Designing a helical minibinder against ribonuclease HII

A phenylalanine on one of the target's helices sits at the heart of this site, among leucines and isoleucines and within a rim of charged side chains. The target is ribonuclease HII from an unclassified Candidatus Omnitrophota bacterium, and the binder has 77 residues. Structures and outcomes here are all computed, so however reasonable an effect on binding looks, nobody has measured it.

The target sequence: MSGKKSQNSSRDRFSYERKAVESGYRMVAGIDEAGRGPLAGPVVASAVIIRDTGFTERIDDSKRLTERMRERAFIDILERCDVGIGTASVEDIDRMNIYNATLLAMKKAVTELRKGAEYLLIDGRMNIPVPQPRTYLVGGEDLSISIACASIIAKVFRDRLMMEEDHKYPRYGFRKHKGYGTREHMEAIRAYGLCPIHRKTFGPFGSLCKAMKNKKNTDTGHGSRDAGHGKRSEGHGL

The starting binder: DDDEEDEEDDEDDDPVFEALKEAFREARRDGSSDGLPEAFHAAFQYLQHDSGLSREEALQTLARILNRIADDARERR

Folding the sequences together gives this model.
């Protein structure tokens, strides 16, 4: 079985934008998010419409840029693009799951574009509940300059927010790991418990919350008492 | 629902917009983004503590301020 091989990274990264323009759309937005995988903090989405293609900084997948390069690109993007940013809180994630919370953040990002978008280039297969026509691009940060811009905006904005959370909850290391499930993060959770920005129904925390209830023998009960910690221990509501 | 639509923003400045705009101007002049994290921190704290916004409201306000700064930069060009 032959594996699928990545092709020419030298492809024209404006081709999807140009195709949308050739189809009659002027305001073409690239959409991406940051923060689907972390154990803590919000998800942030960005929608970017390029108005001036004369970038002076390297625009690439945010994960391939250093922090300094992302910060410079962030400035360059703000000078040359319209930007919409949307967030979904930890409470949103716990209430509606990470997939739907990401769609909420993306919807907000699109609606925050002041001049509006006519066509969307979306990283991955996120079916955003807005009326605009769209193209879904798996690995879109490599294929579309607009999506690459959106990835940078979302990443820089979320990283700054996680620095603010590190000020408020300094014992978890959010300034370094940005809420991702690193060894340092997990060790802090074991030592200090969860803090208010931990995603309590997401991934391992659903299992952790169940294990913590079983450990205390409090599971006999009844009606689990609402302890007022803000944990959503409402059982495993599907 | 009704809360999905952000209220139409007043384009009148508050001190946060002017401070962030100046920080971005300095960053462009100096070729360095070193001051932007501190400006963002100060803006975020001001919006929550002095303007009384919730964390989410402050974040969305910062997002709108950034869009306004982008519009301002284009008008200068």
């Amino acid at each position: 079985m032959s594996g699928k091989k990545s092709q020419n990274s030298s492809r024209d990264r404006f081709s999807y934008e140009r195709k949308a323009v050739e189809s009659g759309y002027r305001m073409v937005a690239g959409i991406d998010e940051a923060g689907r995988g972390p154990l803590a903090g919000p998800v942030v989405a960005s929608a970017v419409i390029i108005r001036d293609t004369g970038f002076t900084e390297r625009i690439d997948d945010s994960k391939r840029l250093t922090e300094r390069m992302r910060e410079r690109a962030f400035i360059d993007i703000l000078e040359r693009c319209d930007v919409g940013i949307g967030t979904a809180s930890v409470e949103d994630i716990d209430r509606m799951n990470i997939y739907n919370a990401t769609l909420l953040a993306m919807k907000k990002a699109v609606t925050e574009l002041r001049k509006g978008a006519e066509y969307l280039l979306i990283d991955g297969r996120m079916n955003i509940p807005v009326p605009q026509p769209r193209t879904y691009l798996v690995g879109g940060e490599d294929l579309s300059i607009s999506i690459a811009c959106a990835s940078i905006i979302a990443k820089v904005f979320r990283d700054r927010l996680m620095m603010e959370e590190d000020h408020k909850y300094p014992r978890y290391g959010f300034r370094k790991h940005k809420g991702y499930g690193t060894r340092e993060h997990m060790e802090a959770i074991r030592a200090y418990g969860l803090c208010p920005i931990h995603r309590k129904t997401f991934g391992p925390f659903g299992s952790l919350c169940k294990a913590m209830k079983n450990k205390k023998n409090t599971d006999t009960g009844h009606g689990s008492r609402d302890a007022g910690h803000g944990k959503r221990s409402e059982g495993h509501g599907l | 629902d009704d809360d999905e639509e952000d209220e139409e923003d007043d384009e009148d400045d508050d001190p946060v917009f002017e401070a962030l705009k100046e920080a971005f101007r300095e960053a462009r002049r100096d070729g360095s983004s070193d001051g932007l994290p501190e400006a963002f921190h100060a803006a975020f704290q001001y919006l929550q503590h002095d303007s009384g916004l919730s964390r989410e409201e402050a974040l969305q306000t910062l997002a709108r301020i950034l869009n306004r700064i982008a519009d301002d930069a284009r008008e200068r060009r």

That phenylalanine is the target's Phe157. The binder covers it with its third and fourth helices, while its second helix lies against the target's Ile75 and Leu78. Each candidate carries binder mutations and is compared with the incumbent, the best design so far.

The first candidate changes phenylalanine 44 to arginine and is expected to be a much weaker binder. Phe44, in the third helix, rests against the target's Leu161 and Glu164, but with arginine the complex cannot be placed reliably. Although the neighborhood is acidic, a flexible, charged side chain is apparently a poor substitute for the ring.

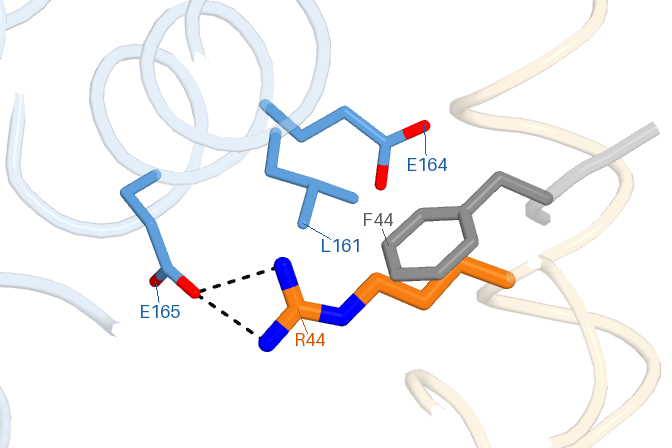
Phenylalanine 44 to arginine beside the target's Leu161, Glu164 and Glu165, with the old side chain gray, the new one orange and target residues blue. Dashes in these pictures mark polar contacts in a single prediction; the description keeps to bonds found in a majority of the models.

With glutamate 56 to arginine, the expectation is a weaker binder. Glu56, in the fourth helix, forms a salt bridge with the target's Lys108 while sitting close to the like-charged Asp92. Arginine pairs with Asp92 instead, but now faces the target's Arg95 and Lys108. That repulsion probably outweighs the new pairing.

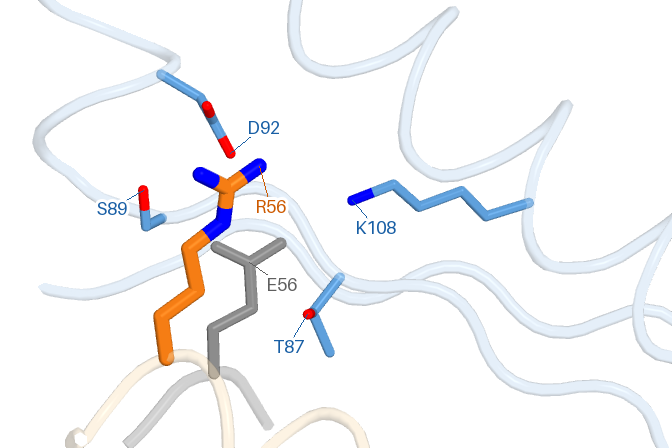
Glutamate 56 to arginine, with the target's Thr87, Ser89, Asp92 and Lys108.

Mutating phenylalanine 40 to leucine gives what is expected to be a far weaker binder. Phe40, in the third helix, lies against the target's Phe157 and Arg160, and the leucine version has no dependable binding mode. Leucine is hydrophobic too, so the position seems to need the size or flat face of an aromatic ring.

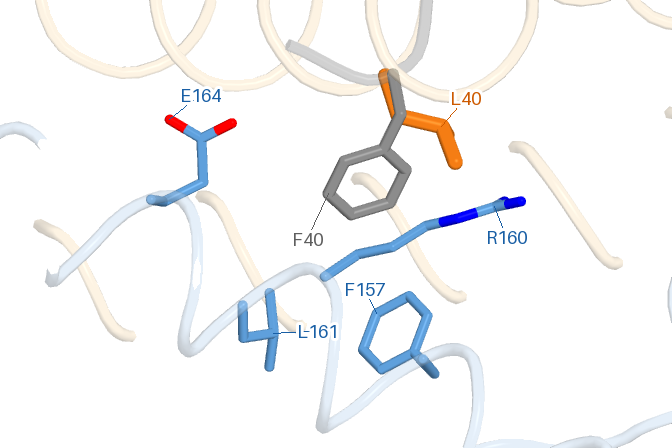
Phenylalanine 40 to leucine, with the target's Phe157, Arg160, Leu161 and Glu164.

The next candidate combines aspartate 6 to glutamate, leucine 62 to lysine and leucine 66 to serine, and is expected to bind much more weakly. Asp6, in a loop, has no lasting contact with the target. Both leucines, in the fourth helix, touch the target's Phe157, and Leu66 also reaches Leu78. The mutant's position is uncertain. Putting polar groups on this oily patch is the likely cause, though no mutation is tested alone.

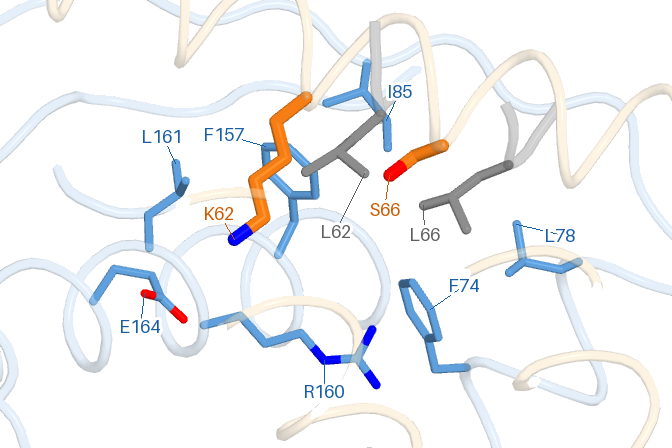
Leucine 62 to lysine and leucine 66 to serine, with target residues including Phe74, Leu78, Ile85 and Phe157.

Serine 33 to glycine, phenylalanine 40 to leucine and arginine 74 to glutamate together make for a much weaker predicted binder. In the incumbent, the loop residue Ser33 touches the target's Glu71, and Arg74 pairs with its Asp82. No convincing complex emerges. Leu40 has the same effect by itself, so we learn little about the other two.

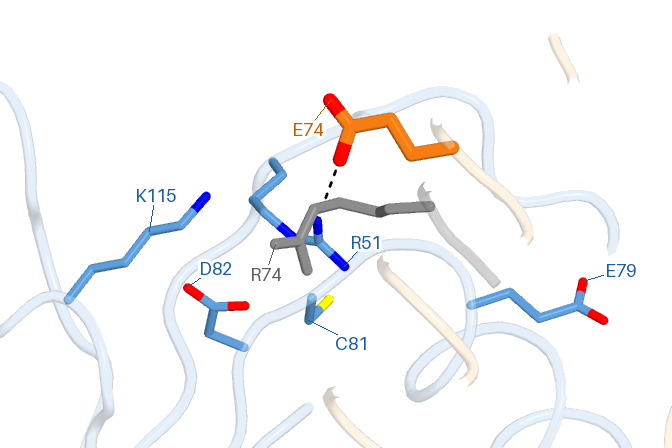
Arginine 74 to glutamate, with the target's Arg51, Glu79, Cys81, Asp82 and Lys115.

Changing alanine 70 to tryptophan is expected to yield a weaker binder. Ala70, in the fourth helix, meets the target's Leu78, and tryptophan extends to Val83 and Ile85 as well. However, the binder's Leu66 loses the target's Leu78, Phe24 loses Ile75, and Glu56 loses its bridge to Lys108. The bulky ring seems to gain its contacts by nudging the rest of the binder out of place.

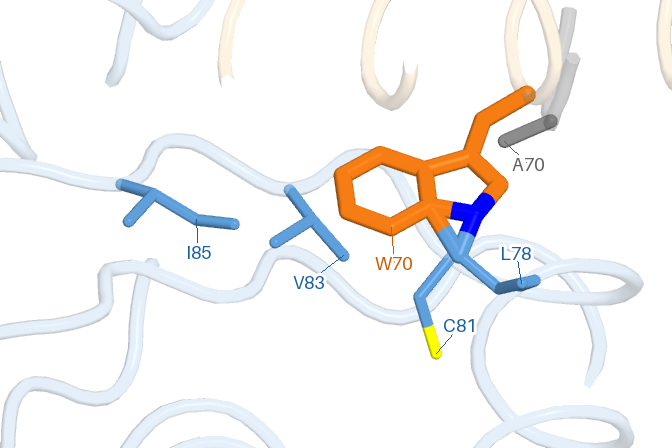
Alanine 70 to tryptophan, with the target's Leu78, Cys81, Val83 and Ile85.

A candidate with serine 33 to proline, asparagine 67 to isoleucine and arginine 74 to lysine is expected to be a stronger binder. Proline keeps the contact with the target's Glu71 and may stiffen the loop. Isoleucine replaces a hydrogen bond to the backbone of the target's Val83 with nonpolar contact against that residue. Lysine gives up the Asp82 salt bridge but escapes the target's positive Arg51 and Lys115, and hydrogen bonds to the backbone of Leu78 and Cys81. The credit cannot be divided, and all three pass into the new incumbent.

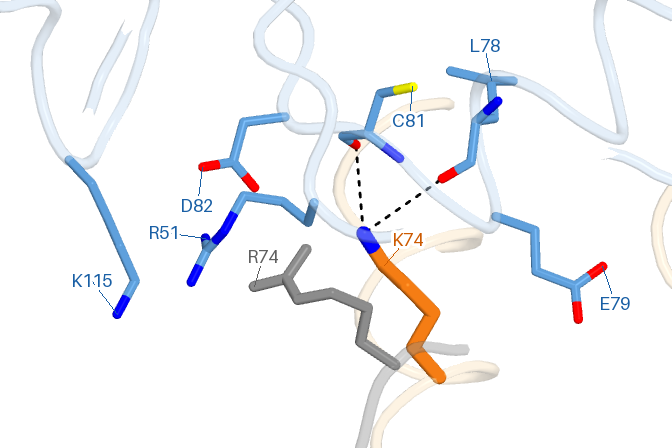
Arginine 74 to lysine, with the target's Arg51, Leu78, Glu79, Cys81, Asp82 and Lys115.

Phenylalanine 44 to tyrosine produces a stronger predicted binder and is kept. The ring stays against the target's Glu164 but leaves Leu161, while the binder's Arg55 picks up the target's Ile197. Tyrosine preserves the aromatic shape that arginine lacks, and its hydroxyl may suit this polar edge. No new hydrogen bond appears, though, so the contacts only partly explain the gain.

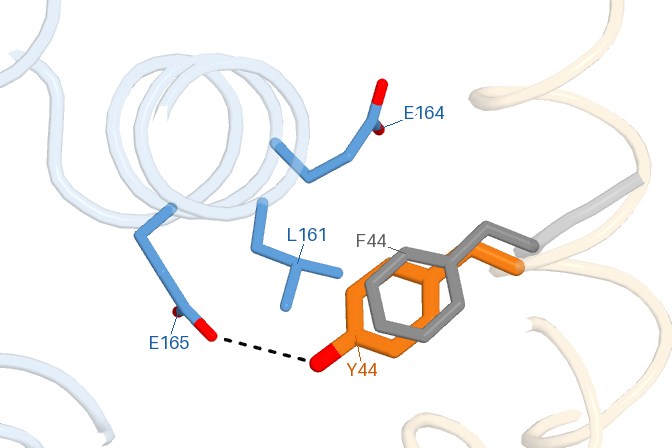
Phenylalanine 44 to tyrosine, with the target's Leu161, Glu164 and Glu165.

When glutamate 56 to arginine joins arginine 68 to alanine and alanine 70 to glutamine, a much weaker binder is expected. In the incumbent, Glu56 hydrogen bonds to the target's Ser89, Arg68 only grazes its Arg114, and Ala70 meets its Leu78. The mutant cannot be positioned with confidence. It repeats an unfavorable charge reversal and again enlarges position 70, so the two may compound.

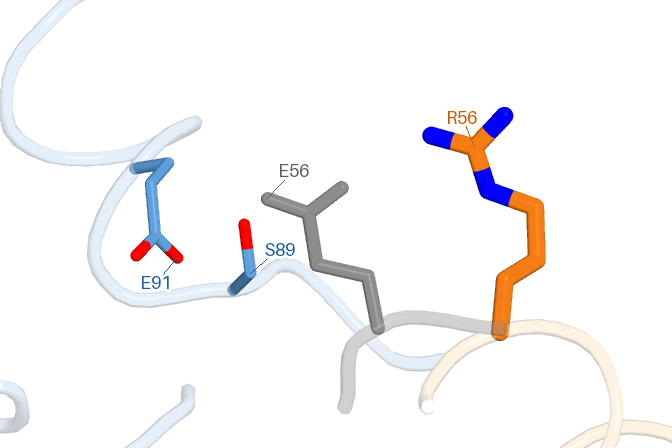
Glutamate 56 to arginine, laid onto the incumbent's pose, with the target's Ser89 and Glu91.

Trimming leucine 59 to alanine is expected to make a stronger binder, and this candidate becomes the incumbent. Leu59, in the fourth helix, touches the target's Pro42, Thr87 and Leu161, whereas alanine keeps only Leu161. Meanwhile the binder's Tyr44 regains that same leucine. The larger side chain may have been crowding the interface, with alanine letting the helices settle.

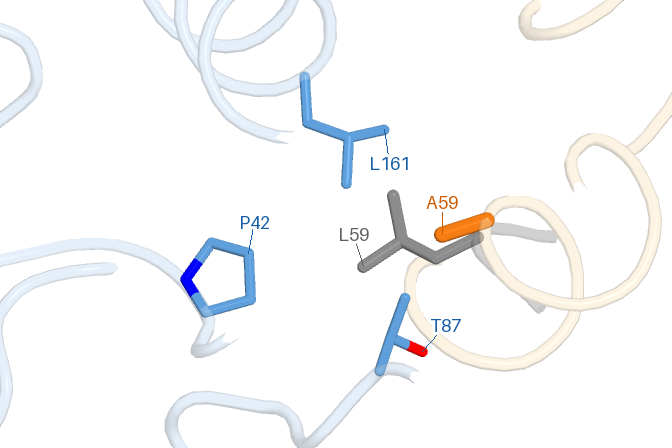
Leucine 59 to alanine, with the target's Pro42, Thr87 and Leu161.

Histidine 41 to serine leaves the expected binding essentially unchanged, and the incumbent stays. His41, in the third helix, hydrogen bonds to the target's Glu164 and leans against both it and His167. Serine retains only the hydrogen bond, which suggests that the ring adds little.

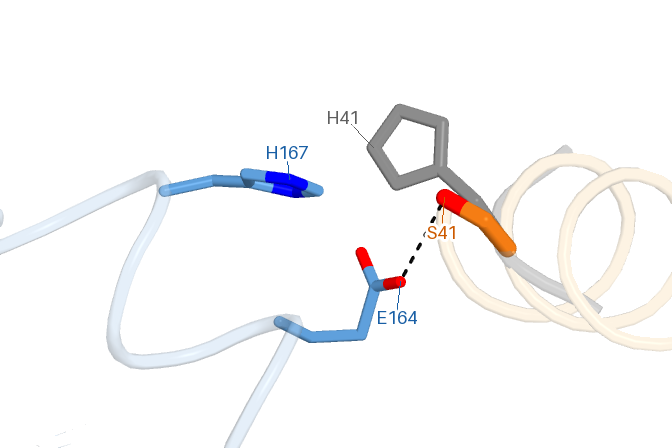
Histidine 41 to serine, with the target's Glu164 and His167.

With arginine 68 to glutamate, the candidate is expected to be neither stronger nor weaker, and it is not adopted. Either side chain merely brushes the target's Arg114 from the fourth helix. The charges look complementary after the swap, but are probably too loosely engaged to matter.

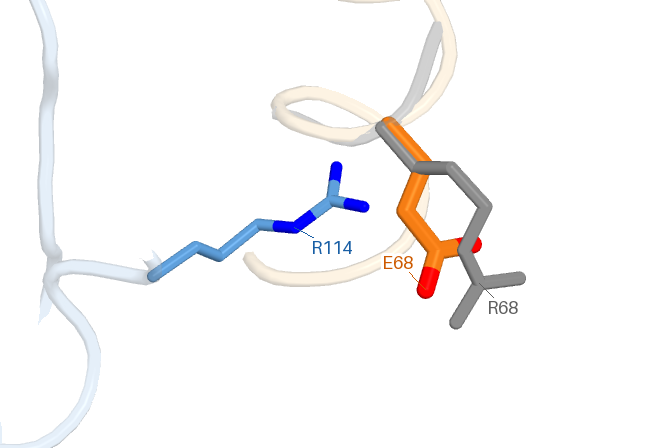
Arginine 68 to glutamate, with the target's Arg114.

Together, arginine 28 to alanine, arginine 64 to tyrosine and alanine 73 to valine are expected to give a far weaker binder. Arg28 and Arg64 form salt bridges with the target's Glu79 and Glu112 respectively, while Ala73 has no persistent partner. The mutant finds no trustworthy placement. Removing both bridges is a plausible cause, but the effects cannot be separated.

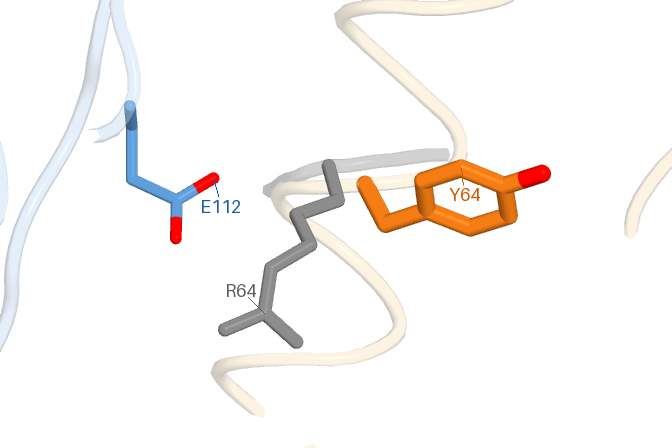
Arginine 64 to tyrosine, laid onto the incumbent's pose, with the target's Glu112.

Combining arginine 28 to threonine, leucine 36 to phenylalanine and arginine 55 to tyrosine gives a binder of about equal predicted strength, so the incumbent holds. Threonine still touches the target's Glu79, without the salt bridge, and position 36 shifts from the target's Ile75 to its Phe74. Tyr55 trades bridges with the target's Glu91 and Glu165 for hydrogen bonds to Glu91 and the backbone of Val90. Gains may offset losses, but in this combination neither arginine appears essential.

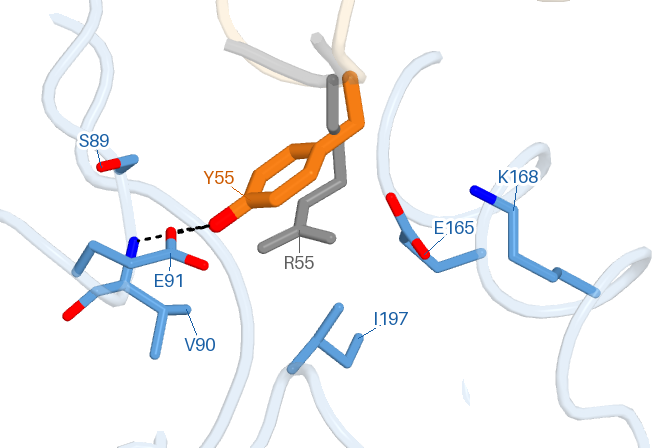
Arginine 55 to tyrosine, with target residues including Ser89, Val90, Glu91, Glu165 and Ile197.

On its own, leucine 36 to phenylalanine is expected to bind about as well as the incumbent and is not carried forward. This third-helix side chain leaves the target's Ile75 for Phe74 and Arg160, apparently an even exchange.

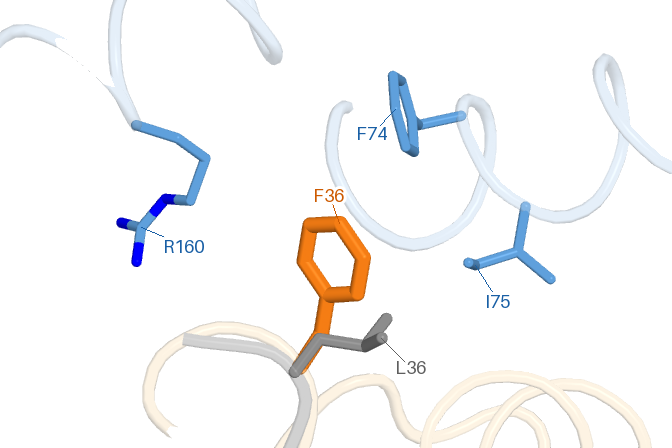
Leucine 36 to phenylalanine, with the target's Phe74, Ile75 and Arg160.

The best design overall carries Pro33, Tyr44, Ala59, Ile67 and Lys74. Its interface is modelled with confidence, and it is expected to be a much stronger binder than the starting design.

Its sequence: DDDEEDEEDDEDDDPVFEALKEAFREARRDGSPDGLPEAFHAAYQYLQHDSGLSREEAAQTLARILIRIADDAKERR

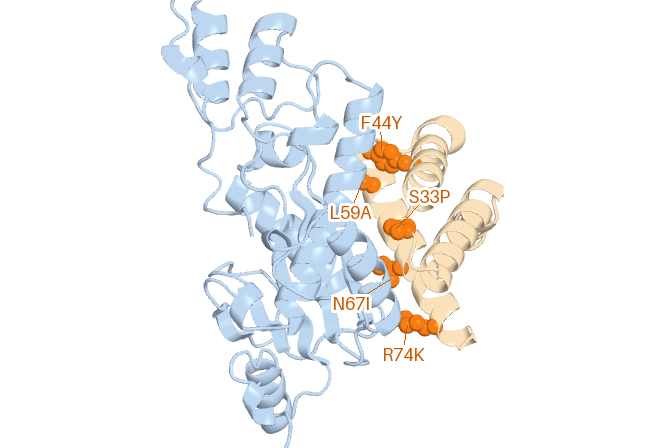
The final complex, with the target pale blue, the binder pale orange and side chains that differ from the start as orange spheres.

For this target, the predictions favor aromatic rings at binder positions 40 and 44: phenylalanine against the target's Phe157 and Arg160, and tyrosine against its Leu161 and Glu164. Along the fourth helix they favor small residues at 59 and 70 and, on evidence from a combined change, leucines at 62 and 66. Pro33, Ile67 and Lys74 are favored as a set.

At the rim, the predictions favor glutamate over arginine at binder position 56, near the target's Lys108, and Arg64 is prudent to keep opposite its Glu112. Binder positions 36, 41 and 68 tolerate the alternatives tried. The changes to avoid are losing either central ring, placing polar side chains on the hydrophobic patch, and adding bulk where the fourth helix already lies close to the target.